The binder, a nanobody, covers a surface of short strands, adjoining loops and helix edges on the HTH OST-type domain of bovine Tudor domain-containing protein 7.

The target sequence is: MPGDFKEKVAELLVKYSSGLWASALPKTFEDMYKVKLPEDALKNLDLLSDVCTVDYISGNPQKAILYAKL

The starting nanobody is: EVQLVESGGGVVQPGGSLRLSCAASGFTFNNYASYWYRQAAGIERELIASIFIYGNTQYVDSVKGRFTISRDNSENTMYLQMNSLRAEDTGLYYCARRPPPNVDDEYSPEPGVEYWGQGTLVTVSS

Structure prediction before any mutation:
């Protein structure tokens, strides 16, 4: 399950070429794949960094923006 | 009134270096993710480097370690430092701006680039 959701996140972000706010990921993921994003996916943004590029101000991960990797 | 103007292209030998500049007017770079693309003859424009709103960067594998994207917010200018140039780096280089990221929107527009510069030509030849 964990590796499966990461691959789906990578696939989703290709469609959001201008980036997607991390706060929008749970709803966007559920709308696209009809399953909930695992609850812990946004708790530690380092867990997502192997499948997407995360842009945020140090000390304020609540304002993270996610981009597809090139 | 948004404008992007590239400069710094030229002819250089393999292994050489160039620094490209992209001067912006009508907006400030620090409020947008910004991008360098290149286009070789007969090929679609290829995204090669990104600098995001908070300063994180991303590169395609073919330029990683050789090219560095940066910006100077006080000059409202973005740069591409190109080192160890190869013949296959020859092409037109464009800077670009895309729309802001989506928030709570079920639909992302499938946005292309909102604004392109005119391009600056880089030729790497012996």
């Amino acid at each position: 399950m964990p590796g499966d959701f990461k691959e789906k996140v990578a696939e989703l972000l290709v469609k959001y070429s201008s980036g997607l706010w991390a706060s929008a990921l749970p709803k966007t993921f559920e709308d696209m794949y009809k399953v909930k994003l695992p609850e812990d996916a946004l708790k530690n943004l380092d867990l997502l960094s192997d499948v997407c590029t995360v842009d945020y101000i140090s000390g304020n991960p609540q304002k993270a923006i996610l981009y597809a990797k090139l | 009134e948004v404008q992007l103007v590239e400069s710094g292209g030229g002819v250089v030998q393999p292994g050489g270096s160039l620094r490209l500049s992209c001067a912006a007017s009508g907006f400030t770079f620090n409020n947008y993710a910004s991008y360098w693309y290149r286009q070789a003859a007969g090929i679609e424009r290829e995204l090669i480097a990104s600098i995001f709103i908070y300063g994180n960067t991303q590169y395609v594998d073919s330029v990683k370690g050789r090219f560095t994207i940066s910006r100077d917010n006080s000059e409202n200018t973005m740069y591409l430092q190109m080192n160890s140039l190869r013949a296959e780096d020859t092409g037109l280089y464009y800077c670009a701006r895309r729309p802001p990221p989506n928030v709570d929107d079920e639909y992302s527009p499938e946005p292309g680039v909102e604004y392109w510069g005119q391009g600056t030509l880089v030729t790497v030849s012996s």

Residues are numbered sequentially along each chain, without an antibody numbering scheme. Initially, CDR2 lies against target strand residues T53, D55, I65 and Y67, while CDR3 meets the target loop from Y16 to W21. All structures and changes in binding described here come from computation, not experiment. Each variant is built on and compared with the best design so far, called the baseline.

The first variant combines N56T, N102D and E110S. Binder N56 hydrogen-bonds to target D55, N102 touches target Y16 and pairs its backbone with G19 and W21, and E110 grazes target K15. Introducing these mutations is predicted to raise binding, and all three are carried forward. T56 retains the bonds to D55, whereas D102 and S110 only brush the target. The contacts do not explain the gain, and no single mutation can be credited.

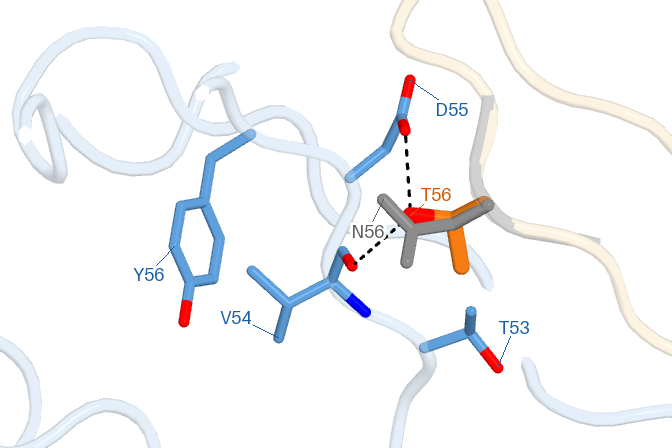
N56T beside target T53, V54, D55 and Y56, with the old side chain gray, the new one orange and the target blue. Here and below, any dashes link polar atoms that lie close in one sampled model; only those that persist from model to model count as bonds in the text.

Y35F and Y54R come next. Binder Y35 lightly touches target S17 and Y67, while Y54 rests against target D55, Y56, I57 and I65. This variant loses predicted affinity and is set aside. It cannot be placed reliably on the target. A flexible, charged arginine may replace the aromatic packing poorly, although Y35F could also contribute.

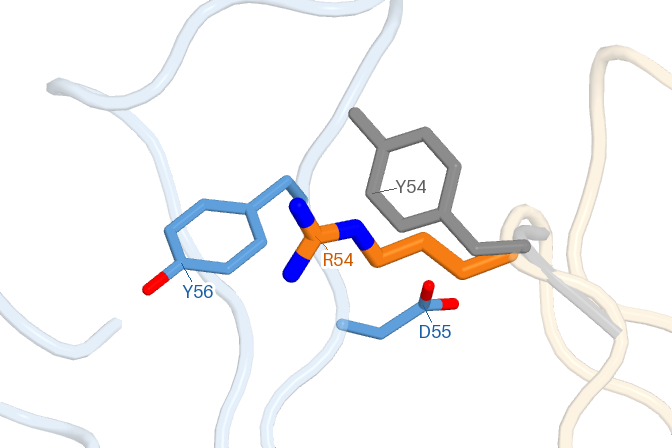
Y54R near target D55 and Y56, with the old binder superposed on the new pose.

A33N is paired with D105N. Binder A33, in CDR1, makes only marginal contact with target Y67, as D105 does with target K27. As a result of these mutations, modelled affinity is gained, and both enter the baseline. N33 hydrogen-bonds to target Y67 and the S18 backbone, while N105 has no lasting contact. An amide bridging strand and loop is a plausible cause, though it is not tested alone.

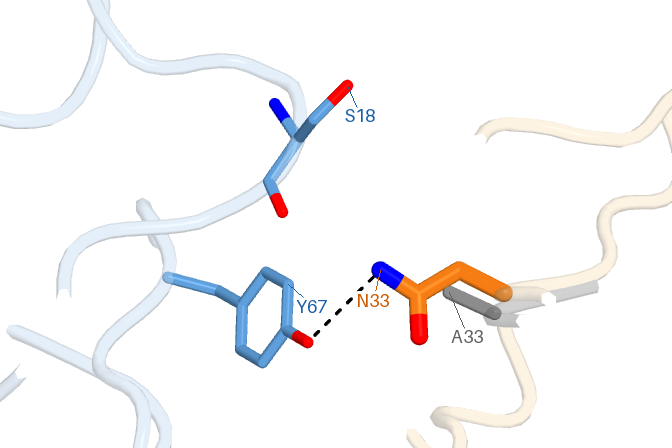
A33N with target S18 and Y67.

The next variant carries T56N, R98Y and E106Q. Binder T56 hydrogen-bonds to target V54 and D55, R98 bonds to target S17, and E106 lies against target A24. In predicted binding, the advantage goes to the baseline. N56 lacks the side-chain bond to D55, and Y98 merely packs against target S17 and S18. These polar losses may outweigh the new bonds from Q106 to target Y16 and T28.

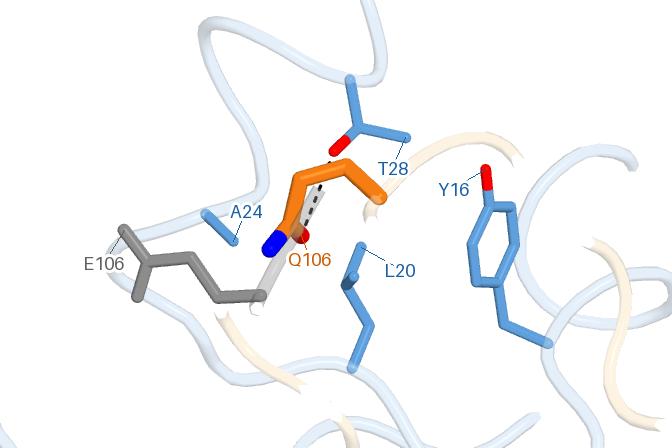
E106Q among target Y16, L20, A24 and T28, with the old binder superposed on the new pose.

Y54S alone alters the binder tyrosine that covers target D55, Y56, I57 and I65. On evaluation, this variant is predicted to bind far more weakly than the baseline. No dependable model of the complex emerges, but serine is probably too small to replace the ring on this largely nonpolar patch.

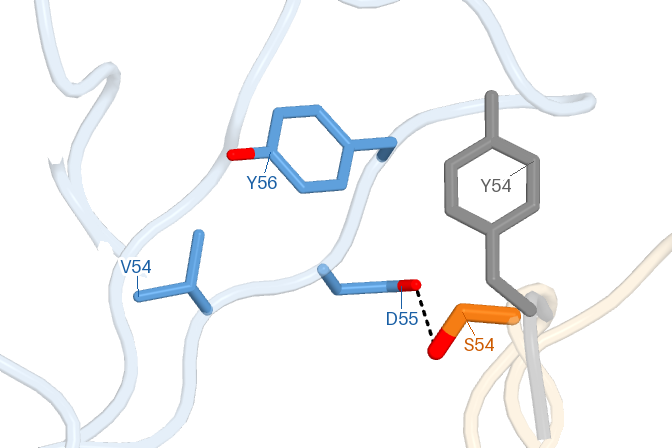
Y54S near target V54, D55 and Y56, with the old binder superposed on the new pose.

V103Q changes a CDR3 valine that leans on target W21. Relative to the baseline, it is expected to bind about the same, and valine is retained. Glutamine also packs against W21, suggesting that this contact does not require a wholly nonpolar side chain.

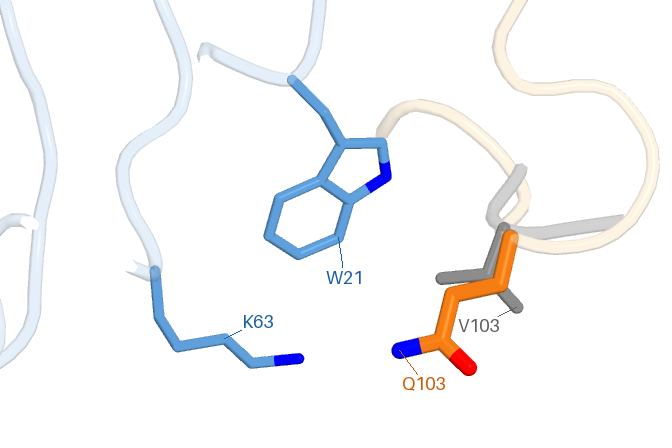
V103Q with target W21 and K63.

T56I, V103L and Y107D are then combined. Binder T56 bonds to target V54 and D55, V103 touches target W21, and Y107 packs against target A24 and K27, with a backbone bond to Y16. Introducing the three is predicted to lower binding, so none is kept. L103 still meets W21, but I56 loses the hydroxyl's bonds to V54 and D55, and D107 trades its packing on A24 and K27 for Y16. Either loss could account for the decline.

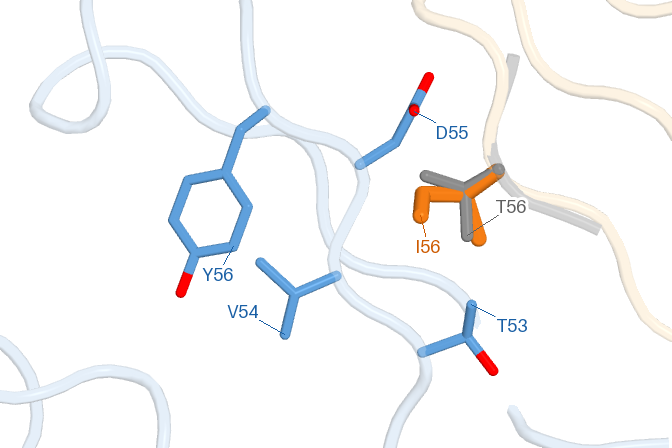
T56I beside target T53, V54, D55 and Y56.

G55H adds a side chain to a binder glycine whose backbone hydrogen-bonds to target D55. The variant roughly keeps its computed affinity and is not adopted. H55 only skims D55, but binder E106 gains contacts with target W21 and S23, which may compensate.

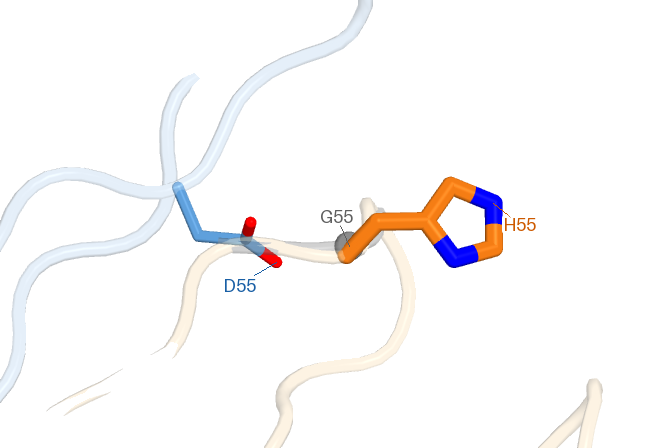
Binder mutation G55H beside target D55.

F52Y and P109V follow. Binder F52 sits against target T53, D55 and Y67, and P109 against target Y16. As a result of the pair, predicted affinity is neither clearly gained nor lost, and the baseline stands. Y52 still covers D55 and Y67, and V109 still meets Y16, so the useful packing appears to survive.

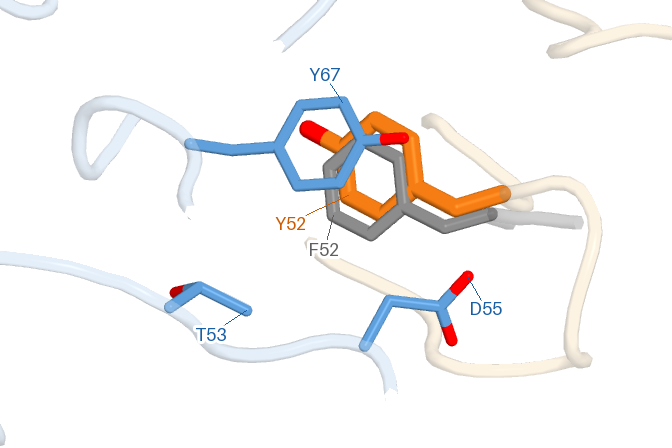
F52Y with target T53, D55 and Y67.

P101T and E106A both fall in CDR3. Binder P101 nestles among target G19, L20, W21 and I65, while E106 touches target A24. Between variant and baseline, the predicted advantage lies with the baseline. T101 adds hydrogen bonds to the target backbone at S18 and G19 but no longer reaches I65, and A106 makes only glancing contacts. The added bonds may not repay the loss of packing and of proline's rigidity, although the two mutations cannot be separated.

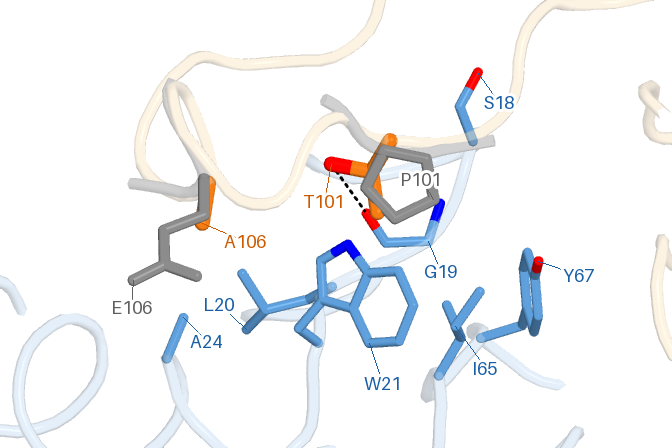
P101T and E106A with target S18, G19, L20, W21, A24, I65 and Y67.

S34M replaces a CDR1 serine that has no persistent target contact. When evaluated, this binder is predicted to bind slightly more strongly, and it becomes the baseline. M34 also stays off the target, while binder Y54 gains contact with target W21 and binder P101 loses some of its hold on the loop. Any benefit is presumably indirect, perhaps through packing within the nanobody.

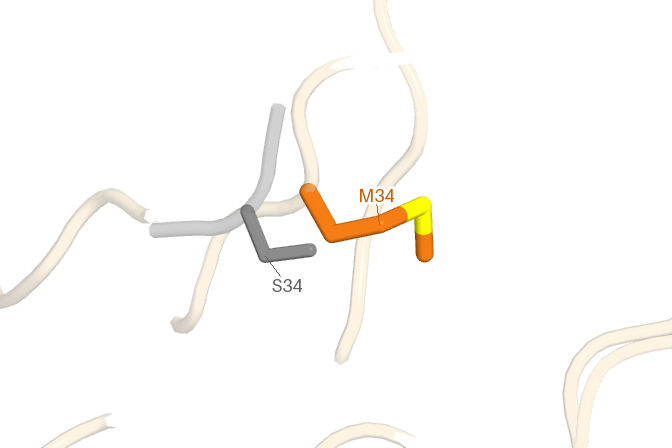
S34M, with no target residue close enough to be drawn.

S108Y alters a CDR3 serine that likewise lacks a stable partner. Relative to the baseline, the variant is expected to bind better, and the mutation is kept. Y108 packs against target K15 and Y16, and binder N105 and S110 gain contacts with target Y16 and S17, respectively. The ring probably reaches surface that serine cannot, and both a lysine's aliphatic stem and another tyrosine are suitable partners for it.

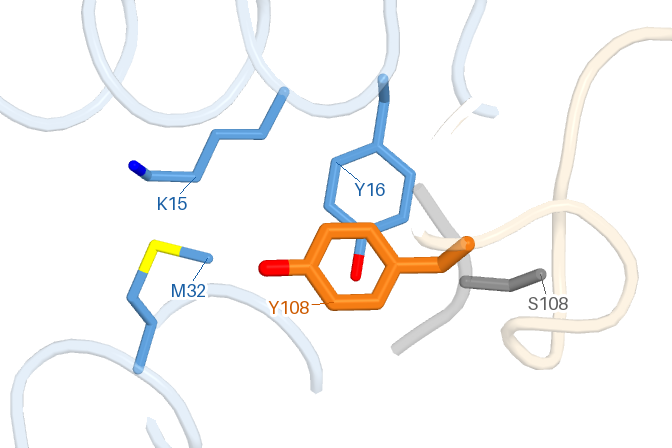
S108Y with target K15, Y16 and M32.

Y54S is next combined with D102N. Binder Y54 now touches target W21 as well as D55, Y56, I57 and I65, while D102 now contacts target Y16 and pairs its backbone with G19 and W21. Introducing both mutations lowers predicted binding, and the baseline is unchanged. N102 reproduces the aspartate's contacts, whereas S54 offers only a hydrogen bond to D55. Given the result for Y54S alone, the missing ring is the likelier cause.

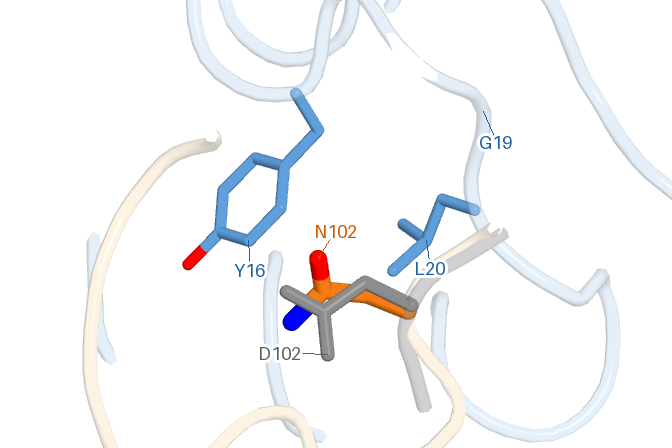
D102N with target Y16, G19 and L20.

Y108I exchanges the binder ring lying on target K15 and Y16 for a branched aliphatic group. This variant loses modelled affinity and is not retained. I108 makes no sustained contact, and binder N105 shifts from target Y16 to K27 and T28. Hydrophobicity alone seems insufficient here without tyrosine's reach or flat face.

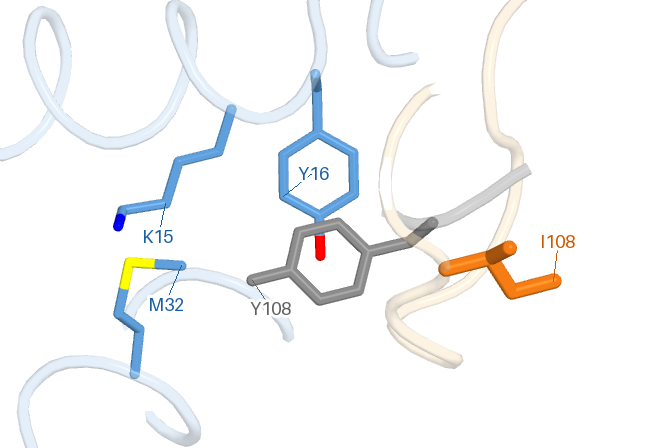
Y108I with target K15, Y16 and M32.

The best design overall carries A33N, S34M, N56T, N102D, D105N, S108Y and E110S, and is predicted to bind far better than the starting nanobody.

Its sequence is: EVQLVESGGGVVQPGGSLRLSCAASGFTFNNYNMYWYRQAAGIERELIASIFIYGTTQYVDSVKGRFTISRDNSENTMYLQMNSLRAEDTGLYYCARRPPPDVDNEYYPSPGVEYWGQGTLVTVSS

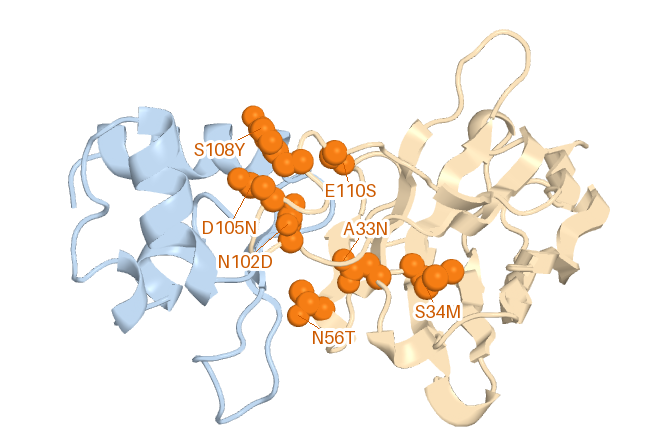
The final complex, with the target pale blue, the binder pale orange and the side chains that differ from the start as orange spheres.

The predictions favor a binder that engages both the target's strands and the neighboring loop. On the strands, the clearest preference is for tyrosine at binder position 54, spread over target Y56, I57 and I65. Around it, the favored design has an aromatic ring at 52, backbone hydrogen bonds from CDR2 to target D55, a threonine hydroxyl at 56, and an asparagine at 33 linking target Y67 to S18. Support for the last two comes only from combined mutations.

Along the loop, the predictions favor tyrosine at binder position 108 against target K15 and Y16, probably proline at 101 against target W21 and I65, and backbone pairing at 102, which either aspartate or asparagine can supply. Methionine at binder position 34 helps slightly, while 55, 103 and 109 tolerate some change. The substitutions to avoid are serine at 54 and serine or isoleucine at 108. Less certainly, the predictions also disfavor arginine at 54 and replacement of the hydrogen-bonding side chains of binder T56 and R98.